The target was a stress-response A/B barrel domain-containing protein.

Target sequence: MKWLSLLFLAFVLLGCQTGNSEDIDQSERPFIHSVYFWFKEGVTEEQKEQFFADTEKLRDIEVVQVLYTGVPAETTRPIVGRSYDFAVIVHFKDIAAHDVYQQHPIHLALLENGASLWDKVMITDVN

Starting minibinder sequence: MIKEIIDKDGNRYLIILEPKDENDGLARLYFYKYSKREKEYVLQFLRKYPDNGKKALVKLVRQFI

Here is the predicted structure of the unmutated complex.
């Protein structure tokens, strides 16, 4: 009973101290791969939600450092590109890690299952 | 089926997959690249497939995404 209380307290303290990611050294800049999708006319909200869920699975690929997904921000500046429907932004340690991602079964499955939903894509890479 | 791709360098591509032709039973995959000099899409290759060509389409798209 008493040692269970101590273990519970230590567990809570450890839980509060976990979850911090290490800061990226500025000399170790990530390779950032961003993909912007335009959905076909008639794609349903259910189909989009499944596509969004499938892109979240990319997080399971070991070489993926960070995954961001989202829709265009509600901004009004005319020069800001807001014509895309969905963005997937992925951070890798380097180009070699991106090449591993390219060959990964999860990435292939996303393309095979999702390719029918979009008719335009734009890619940007930053390093 | 028509897909437009804009790559990391701003290059524009069109991929067109036509269903099997009833005359020869082959699907056709066209790959175009936009030429700024010519101000038009220029065919890079045409490949023919005895299946519906969708696996070939996915393999080609995978090189960009």
């Amino acid at each position: 009973m008493k040692w269970l209380s101590l273990l519970f307290l230590a567990f809570v303290l450890l839980g509060c101290q976990t979850g911090n990611s290490e800061d990226i050294d500025q000399s170790e800049r990530p390779f950032i791969h961003s993909v912007y999708f335009w959905f076909k006319e008639g794609v349903t909200e259910e189909q989009k939600e499944q596509f969004f869920a499938d892109t979240e699975k990319l997080r399971d690929i070991e070489v993926v450092q960070v995954l961001y997904t989202g829709v265009p921000a509600e901004t009004t500046r005319p020069i800001v590109g807001r014509s895309y429907d969905f963005a997937v932004i992925v951070h890798f340690k380097d180009i070699a890690a991106h090449d591993v991602y390219q060959q990964h079964p999860i990435h292939l499955a996303l393309l095979e299952n999702g390719a029918s939903l979009w008719d335009k894509v734009m890619i940007t890479d930053v390093n | 089926m028509i897909k437009e791709i804009i790559d990391k360098d701003g290059n524009r591509y069109l991929i067109i997959l036509e269903p099997k032709d009833e005359n020869d039973g082959l699907a056709r995959l066209y790959f175009y690249k936009y030429s700024k000099r010519e101000k038009e899409y220029v065919l890079q290759f045409l490949r023919k497939y005895p299946d519906n060509g969708k696996k070939a389409l996915v393999k080609l798209v995978r090189q960009f995404i």

All structures and binding outcomes here were predicted by computation, and none came from an experiment.

Round 1 tried E4W in the binder's first strand, where E4 made backbone hydrogen bonds with target D119 and V121 and rested against target K120. The replacement left predicted binding about where it was, so the starting design remained the incumbent. W4 kept the same contacts, probably because pairing between backbones can accommodate quite different side chains.

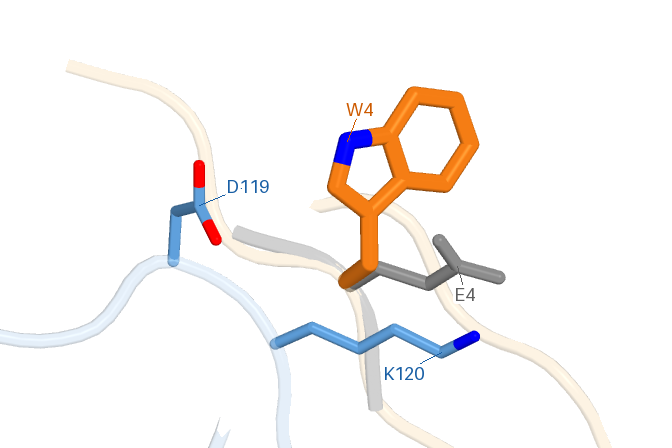
E4W beside target D119 and K120, with the old side chain in gray, the new one in orange and target residues in blue. Dashes in these pictures mark polar contacts in a single prediction; the description keeps to bonds found in a majority of the models.

Round 2 shortened that same glutamate beside target K120 with E4D. With aspartate in place, the binder was expected to bind about as well, and E4 stayed. D4 preserved the backbone pairing and the K120 contact, while binder R12 came near the like-charged K120 at no evident cost.

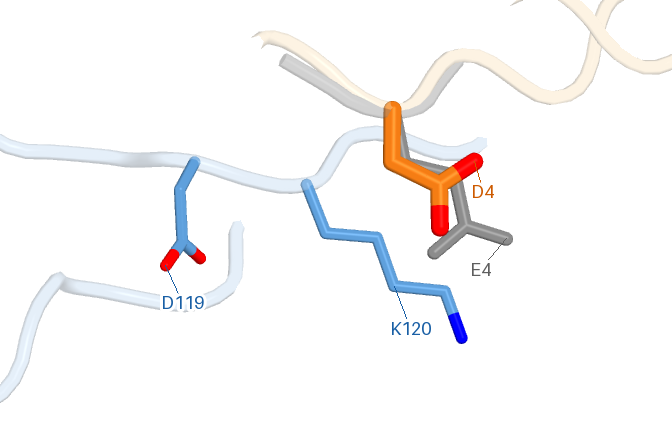
E4D with target D119 and K120.

Round 3, E4I, put a branched hydrophobic residue where the glutamate paired with target D119 and V121. The outcome was a loss of predicted binding. The variant could not be placed reliably on the target, and losing the charge seemed an insufficient explanation, since tryptophan had been tolerated.

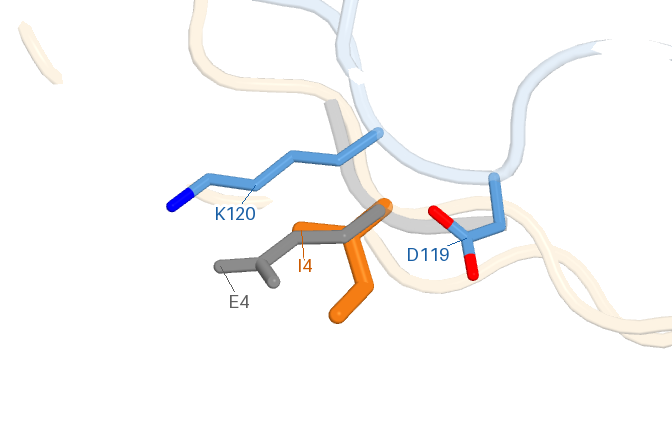
E4I shown near target D119 and K120.

Round 4, E4S, exchanged the glutamate lying against target K120 for a small polar residue. This replacement sharply impaired modelled binding and gave no dependable pose. Neither size nor polarity alone separated the tolerated tryptophan and aspartate from isoleucine and serine, so the pattern remained unexplained.

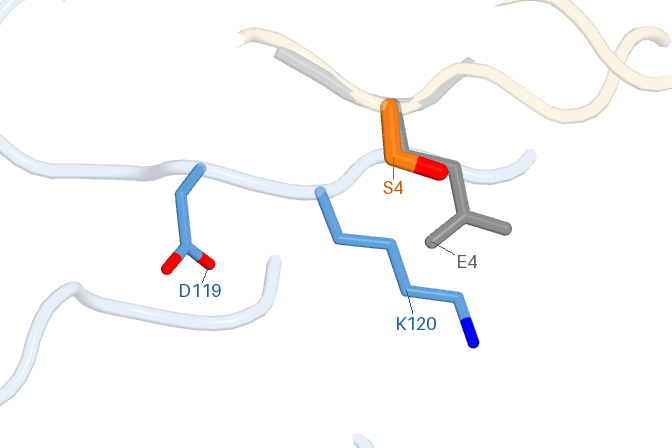
E4S laid onto the earlier design's pose, with target D119 and K120.

Round 5 moved along the strand to I6R. Binder I6 paired through its backbone with target V121 and I123, and its side chain lay on target M122. With arginine there, the binder was predicted to bind far worse. Its position on the target was uncertain, but a long charged side chain may have been a poor substitute for a strand-favoring hydrophobic one next to methionine.

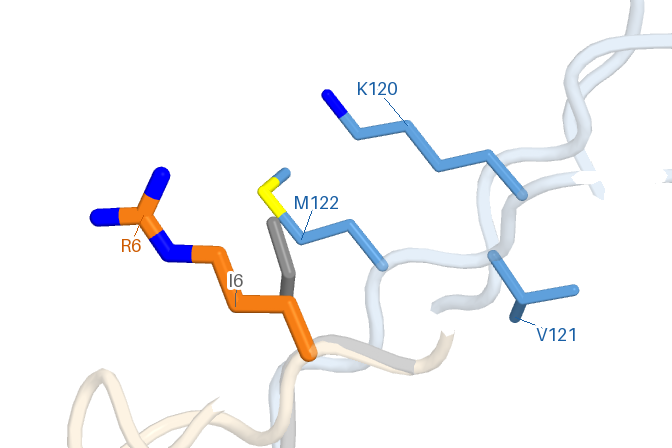
I6R alongside target K120, V121 and M122.

Round 6 tested I5M, at a binder residue that leaned on target V121. The result was weaker predicted binding, without a trustworthy model of the complex. Methionine is also hydrophobic, so the loss perhaps reflected its greater flexibility and lower preference for strands.

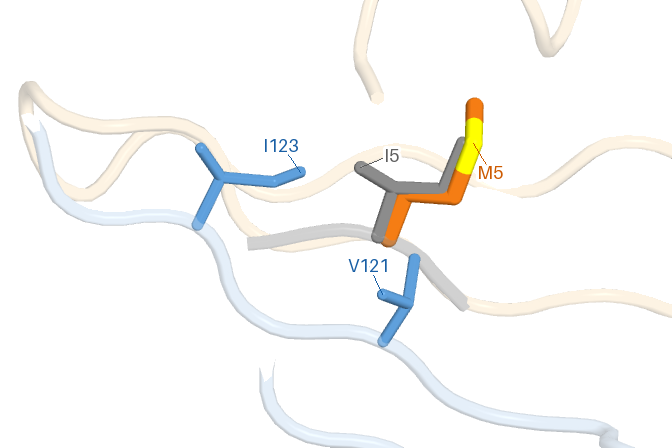
I5M with target V121 and I123.

Round 7 changed the binder's C-terminal residue with I65S. I65 sat among target V35, L111, W118 and V121, with its backbone hydrogen bonded to target H33 and Q102. The replacement impaired computed binding. No clear pose emerged, though serine was presumably too small and polar to fill that hydrophobic pocket.

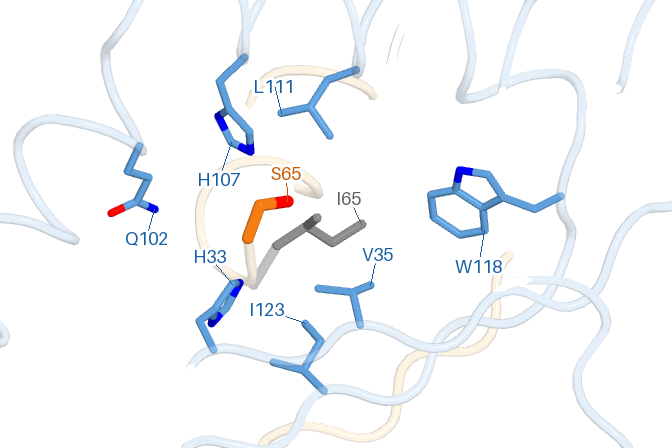
I65S among target H33, V35, Q102, H107, L111, W118 and I123.

Round 8, F64Y, added a hydroxyl to a ring on the binder's helix that only grazed target H33 and I123. With tyrosine in place, the binder was expected to bind worse. Its placement was unresolved, and the light contacts of the original ring did not explain the loss.

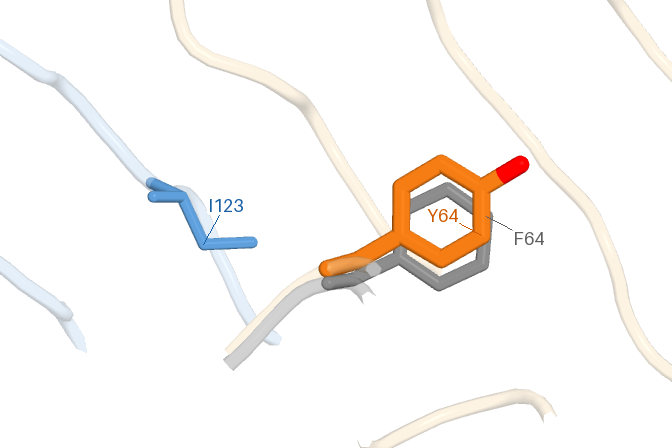
F64Y next to target I123.

Round 9 tried V61L, also in the helix, where the valine touched target W118. The outcome was a gain in predicted binding, and this variant became the incumbent. L61 still lay against W118, and the backbone of binder I65 picked up a hydrogen bond to target H107. Leucine reaches farther and suits a helix better than valine, which may have helped seat the binder's C-terminal end.

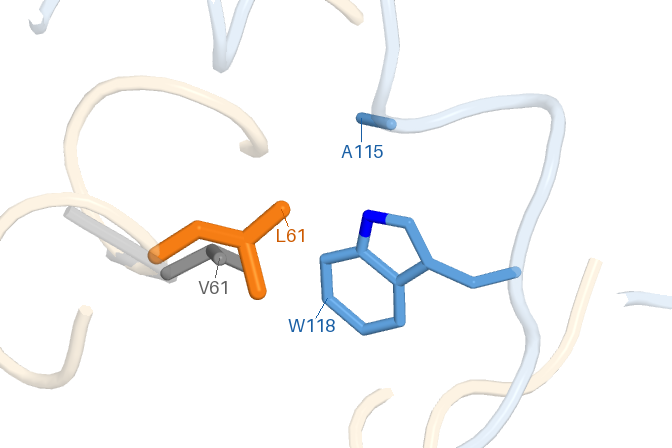
V61L with target A115 and W118.

Round 10 added K3W to the V61L design. Binder K3 lay against target A115 and W118 and hydrogen bonded to their backbones, although it was also near the positive charge of target K40. The replacement severely weakened predicted binding and left no reliable pose. A rigid indole probably could not reproduce the lysine's hydrogen bonds, outweighing any relief from charge repulsion.

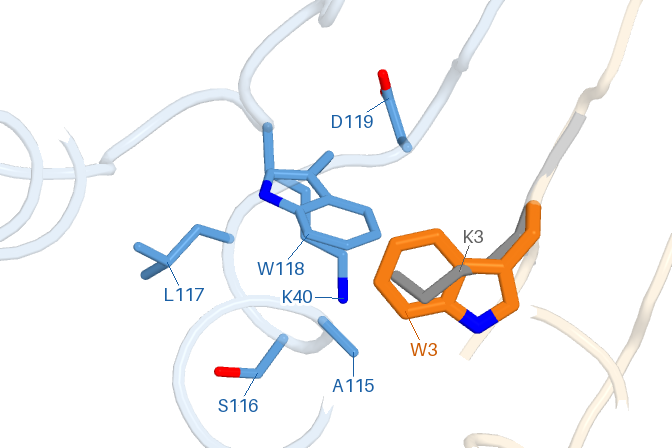
K3W beside target K40 and the stretch from A115 to D119.

Round 11, D7E, lengthened an acidic binder side chain that had only brushed target I123. With glutamate in place, the binder was predicted to bind far better, and D7E joined V61L in the incumbent. E7 formed a salt bridge with target K120, lay against K120 and M122, and made backbone hydrogen bonds with target V121 and I123.

Its neighbors changed partners too. Binder I5 now paired with target D119, binder E4 met target W118, and binder I2 reached target S116, while binder K3 left target A115 and the like charge of K40. Since E7 had taken over the pairing previously made by I6, the strand appeared to have slid by one residue. The salt bridge plausibly favored this new register, so the gain may have come from the whole rearrangement.

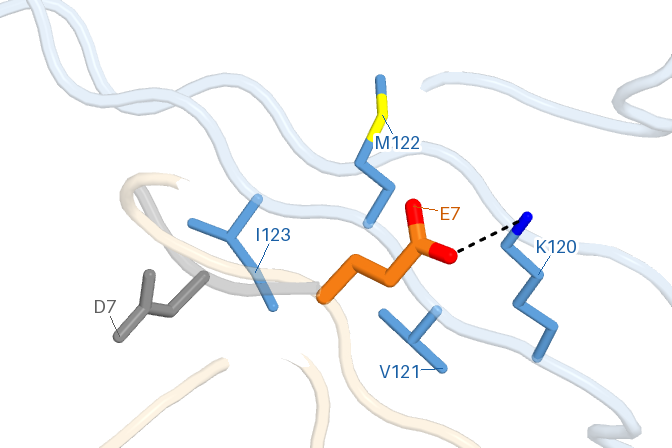
D7E with target K120, V121, M122 and I123.

Round 12 reversed the charge with E7R, removing the glutamate that bridged to target K120. The outcome was a large loss of predicted binding. R7 touched target I123 and found its own salt bridge with target D125, but the recent contacts of binder I2, E4 and I5 disappeared, and binder K3 was again close to the charge of target K40. The strand seemed to have slipped back, suggesting that the register mattered more than simply having a salt bridge.

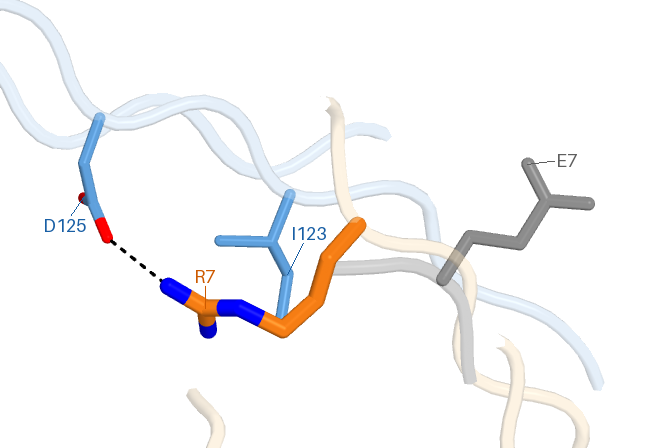
E7R with target I123 and D125, the old binder laid onto the new pose.

Round 13 tested K3V. In the incumbent, binder K3 was left with a hydrogen bond from its backbone to target K40. The replacement reduced modelled binding, so the lysine stayed. V3 kept that bond, and the contacts offered no explanation for the difference.

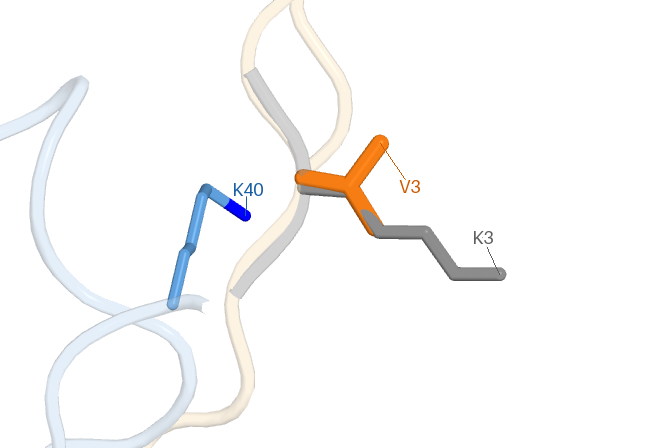
K3V near target K40.

Round 14 tried E4Y, now that binder E4 rested on target W118. With tyrosine there, the binder was expected to bind much worse. Y4 touched target A115, W118 and D119, but binder I6 lost its contact with target V121. The bulky ring may have made room for itself by lifting the neighboring part of the strand.

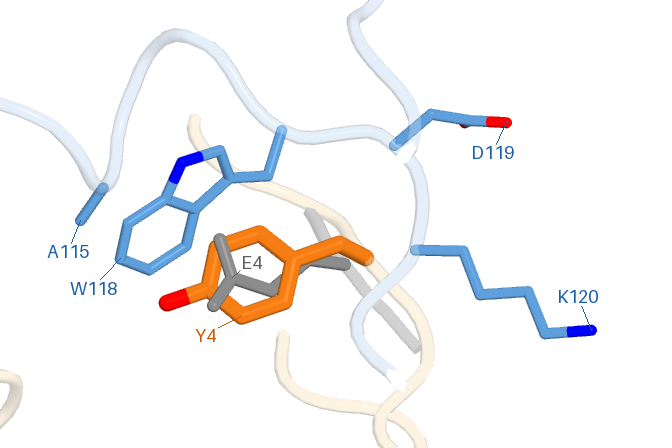
E4Y among target A115, W118, D119 and K120.

Round 15, F64D, put an acid in place of the helix phenylalanine that skimmed target H33 and I123. The result was a steep drop in predicted binding. D64 made only glancing contact with target H33, Q102 and I123, while binder Q63 gained a backbone hydrogen bond to Q102 and binder I65 reached I123. Those additions did not account for the loss. Since tyrosine had also fared worse, a fully nonpolar ring here perhaps supported the binder's own fold.

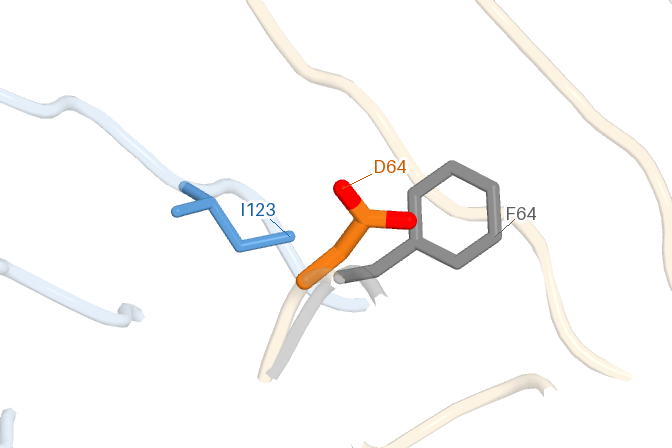
F64D beside target I123.

Round 16 tested I65Y. The incumbent's terminal isoleucine nestled among target F37, L111, W118 and V121, with backbone hydrogen bonds to target H33 and H107. The replacement greatly impaired computed binding, and no convincing pose was found. Taken with the serine result, this suggested a pocket suited to a medium-sized aliphatic side chain, with too little room for tyrosine.

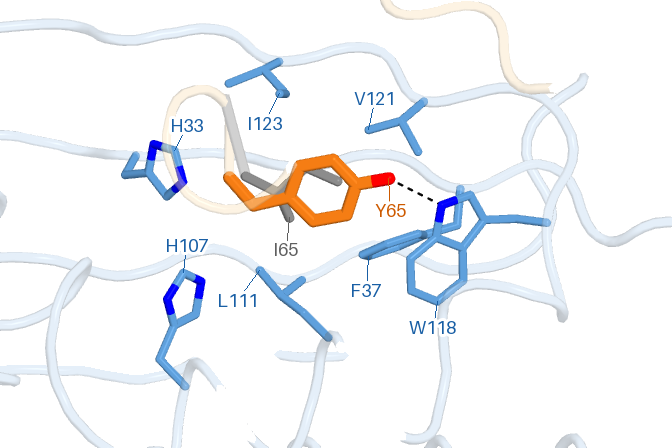
I65Y among target H33, F37, H107, L111, W118, V121 and I123.

Round 17 applied E4I to the design carrying V61L and D7E, in which the glutamate lay against target W118. With isoleucine in place, the binder was predicted to bind better, and it became the incumbent. I4 contacted target A115 and W118, binder I2 also reached A115, and the backbone of binder M1 hydrogen bonded to target K40.

The same replacement had lowered predicted binding in round 3, when position 4 lay beside target K120. The apparent register shift had since moved it onto a hydrophobic patch, where isoleucine probably fitted better than either charged glutamate or the larger tyrosine.

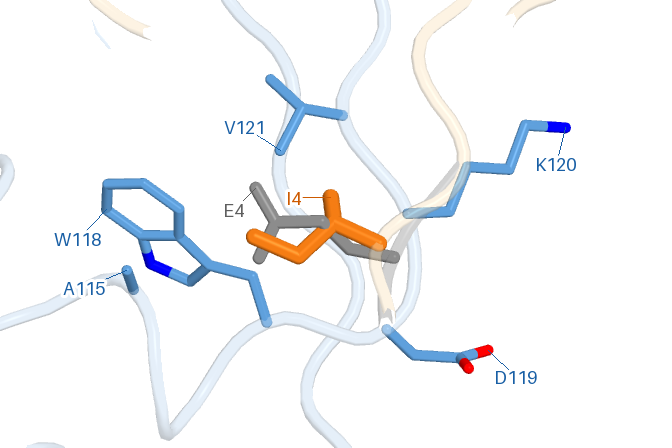
E4I with target A115, W118, D119, K120 and V121.

Round 18 tried I5E, where binder I5 paired with the backbone of target D119 and V121 and leaned on target K120. The outcome was no real change in predicted binding, and I5 was retained. E5 kept those contacts without forming a salt bridge, while binder I6 lost its packing against V121 and binder E7 its packing against K120. Position 5 had apparently inherited the original role of position 4, relying largely on its backbone.

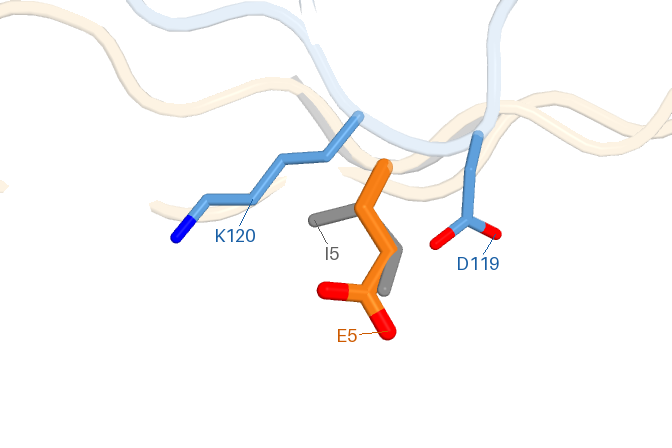
I5E next to target D119 and K120.

The best design overall was the one from round 17, carrying E4I, D7E and V61L, and its predicted binding was far better than that of the start.

Final sequence: MIKIIIEKDGNRYLIILEPKDENDGLARLYFYKYSKREKEYVLQFLRKYPDNGKKALVKLLRQFI

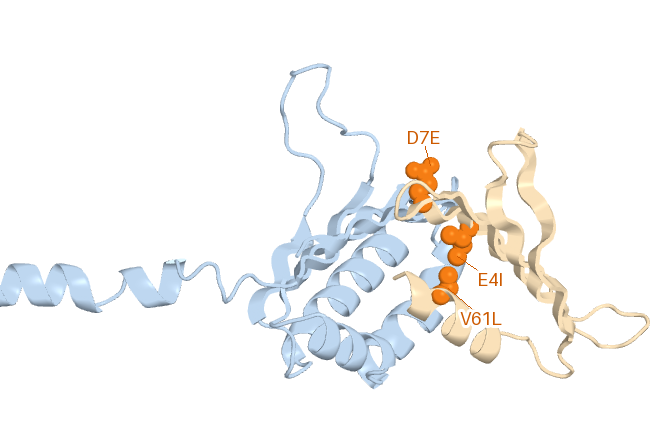
The whole final complex, with the target in pale blue, the binder in pale orange and the side chains that differ from the start as orange spheres.

For this target, the predictions favored a binder strand paired with target D119, V121 and I123 through the backbones of binder positions 5 and 7. Position 7 did best as glutamate, which reached target K120 and appeared to set the register. In that register, position 4 preferred isoleucine against target A115 and W118, and position 5 accepted either isoleucine or glutamate. Lysine at 3 and isoleucine at 6 outperformed the alternatives tried, although position 6 was varied only before the shift.

On the helix side, the predictions favored leucine at binder position 61, phenylalanine at 64, and isoleucine at 65 in the pocket formed by target F37, L111, W118 and V121. Binder V58 and R62 also lay against target L108, and back on the strand binder K8 formed a salt bridge with target D125, but their preferences went untested.

The choices to avoid, as modelled, were arginine at binder position 6 or 7, tryptophan or valine at 3, tyrosine or aspartate at 64, and serine or tyrosine at 65. Serine or isoleucine at 4 and methionine at 5 were disfavored in the original register, and tyrosine at 4 in the shifted one, so the side chain a strand position needed depended on which part of the target it faced.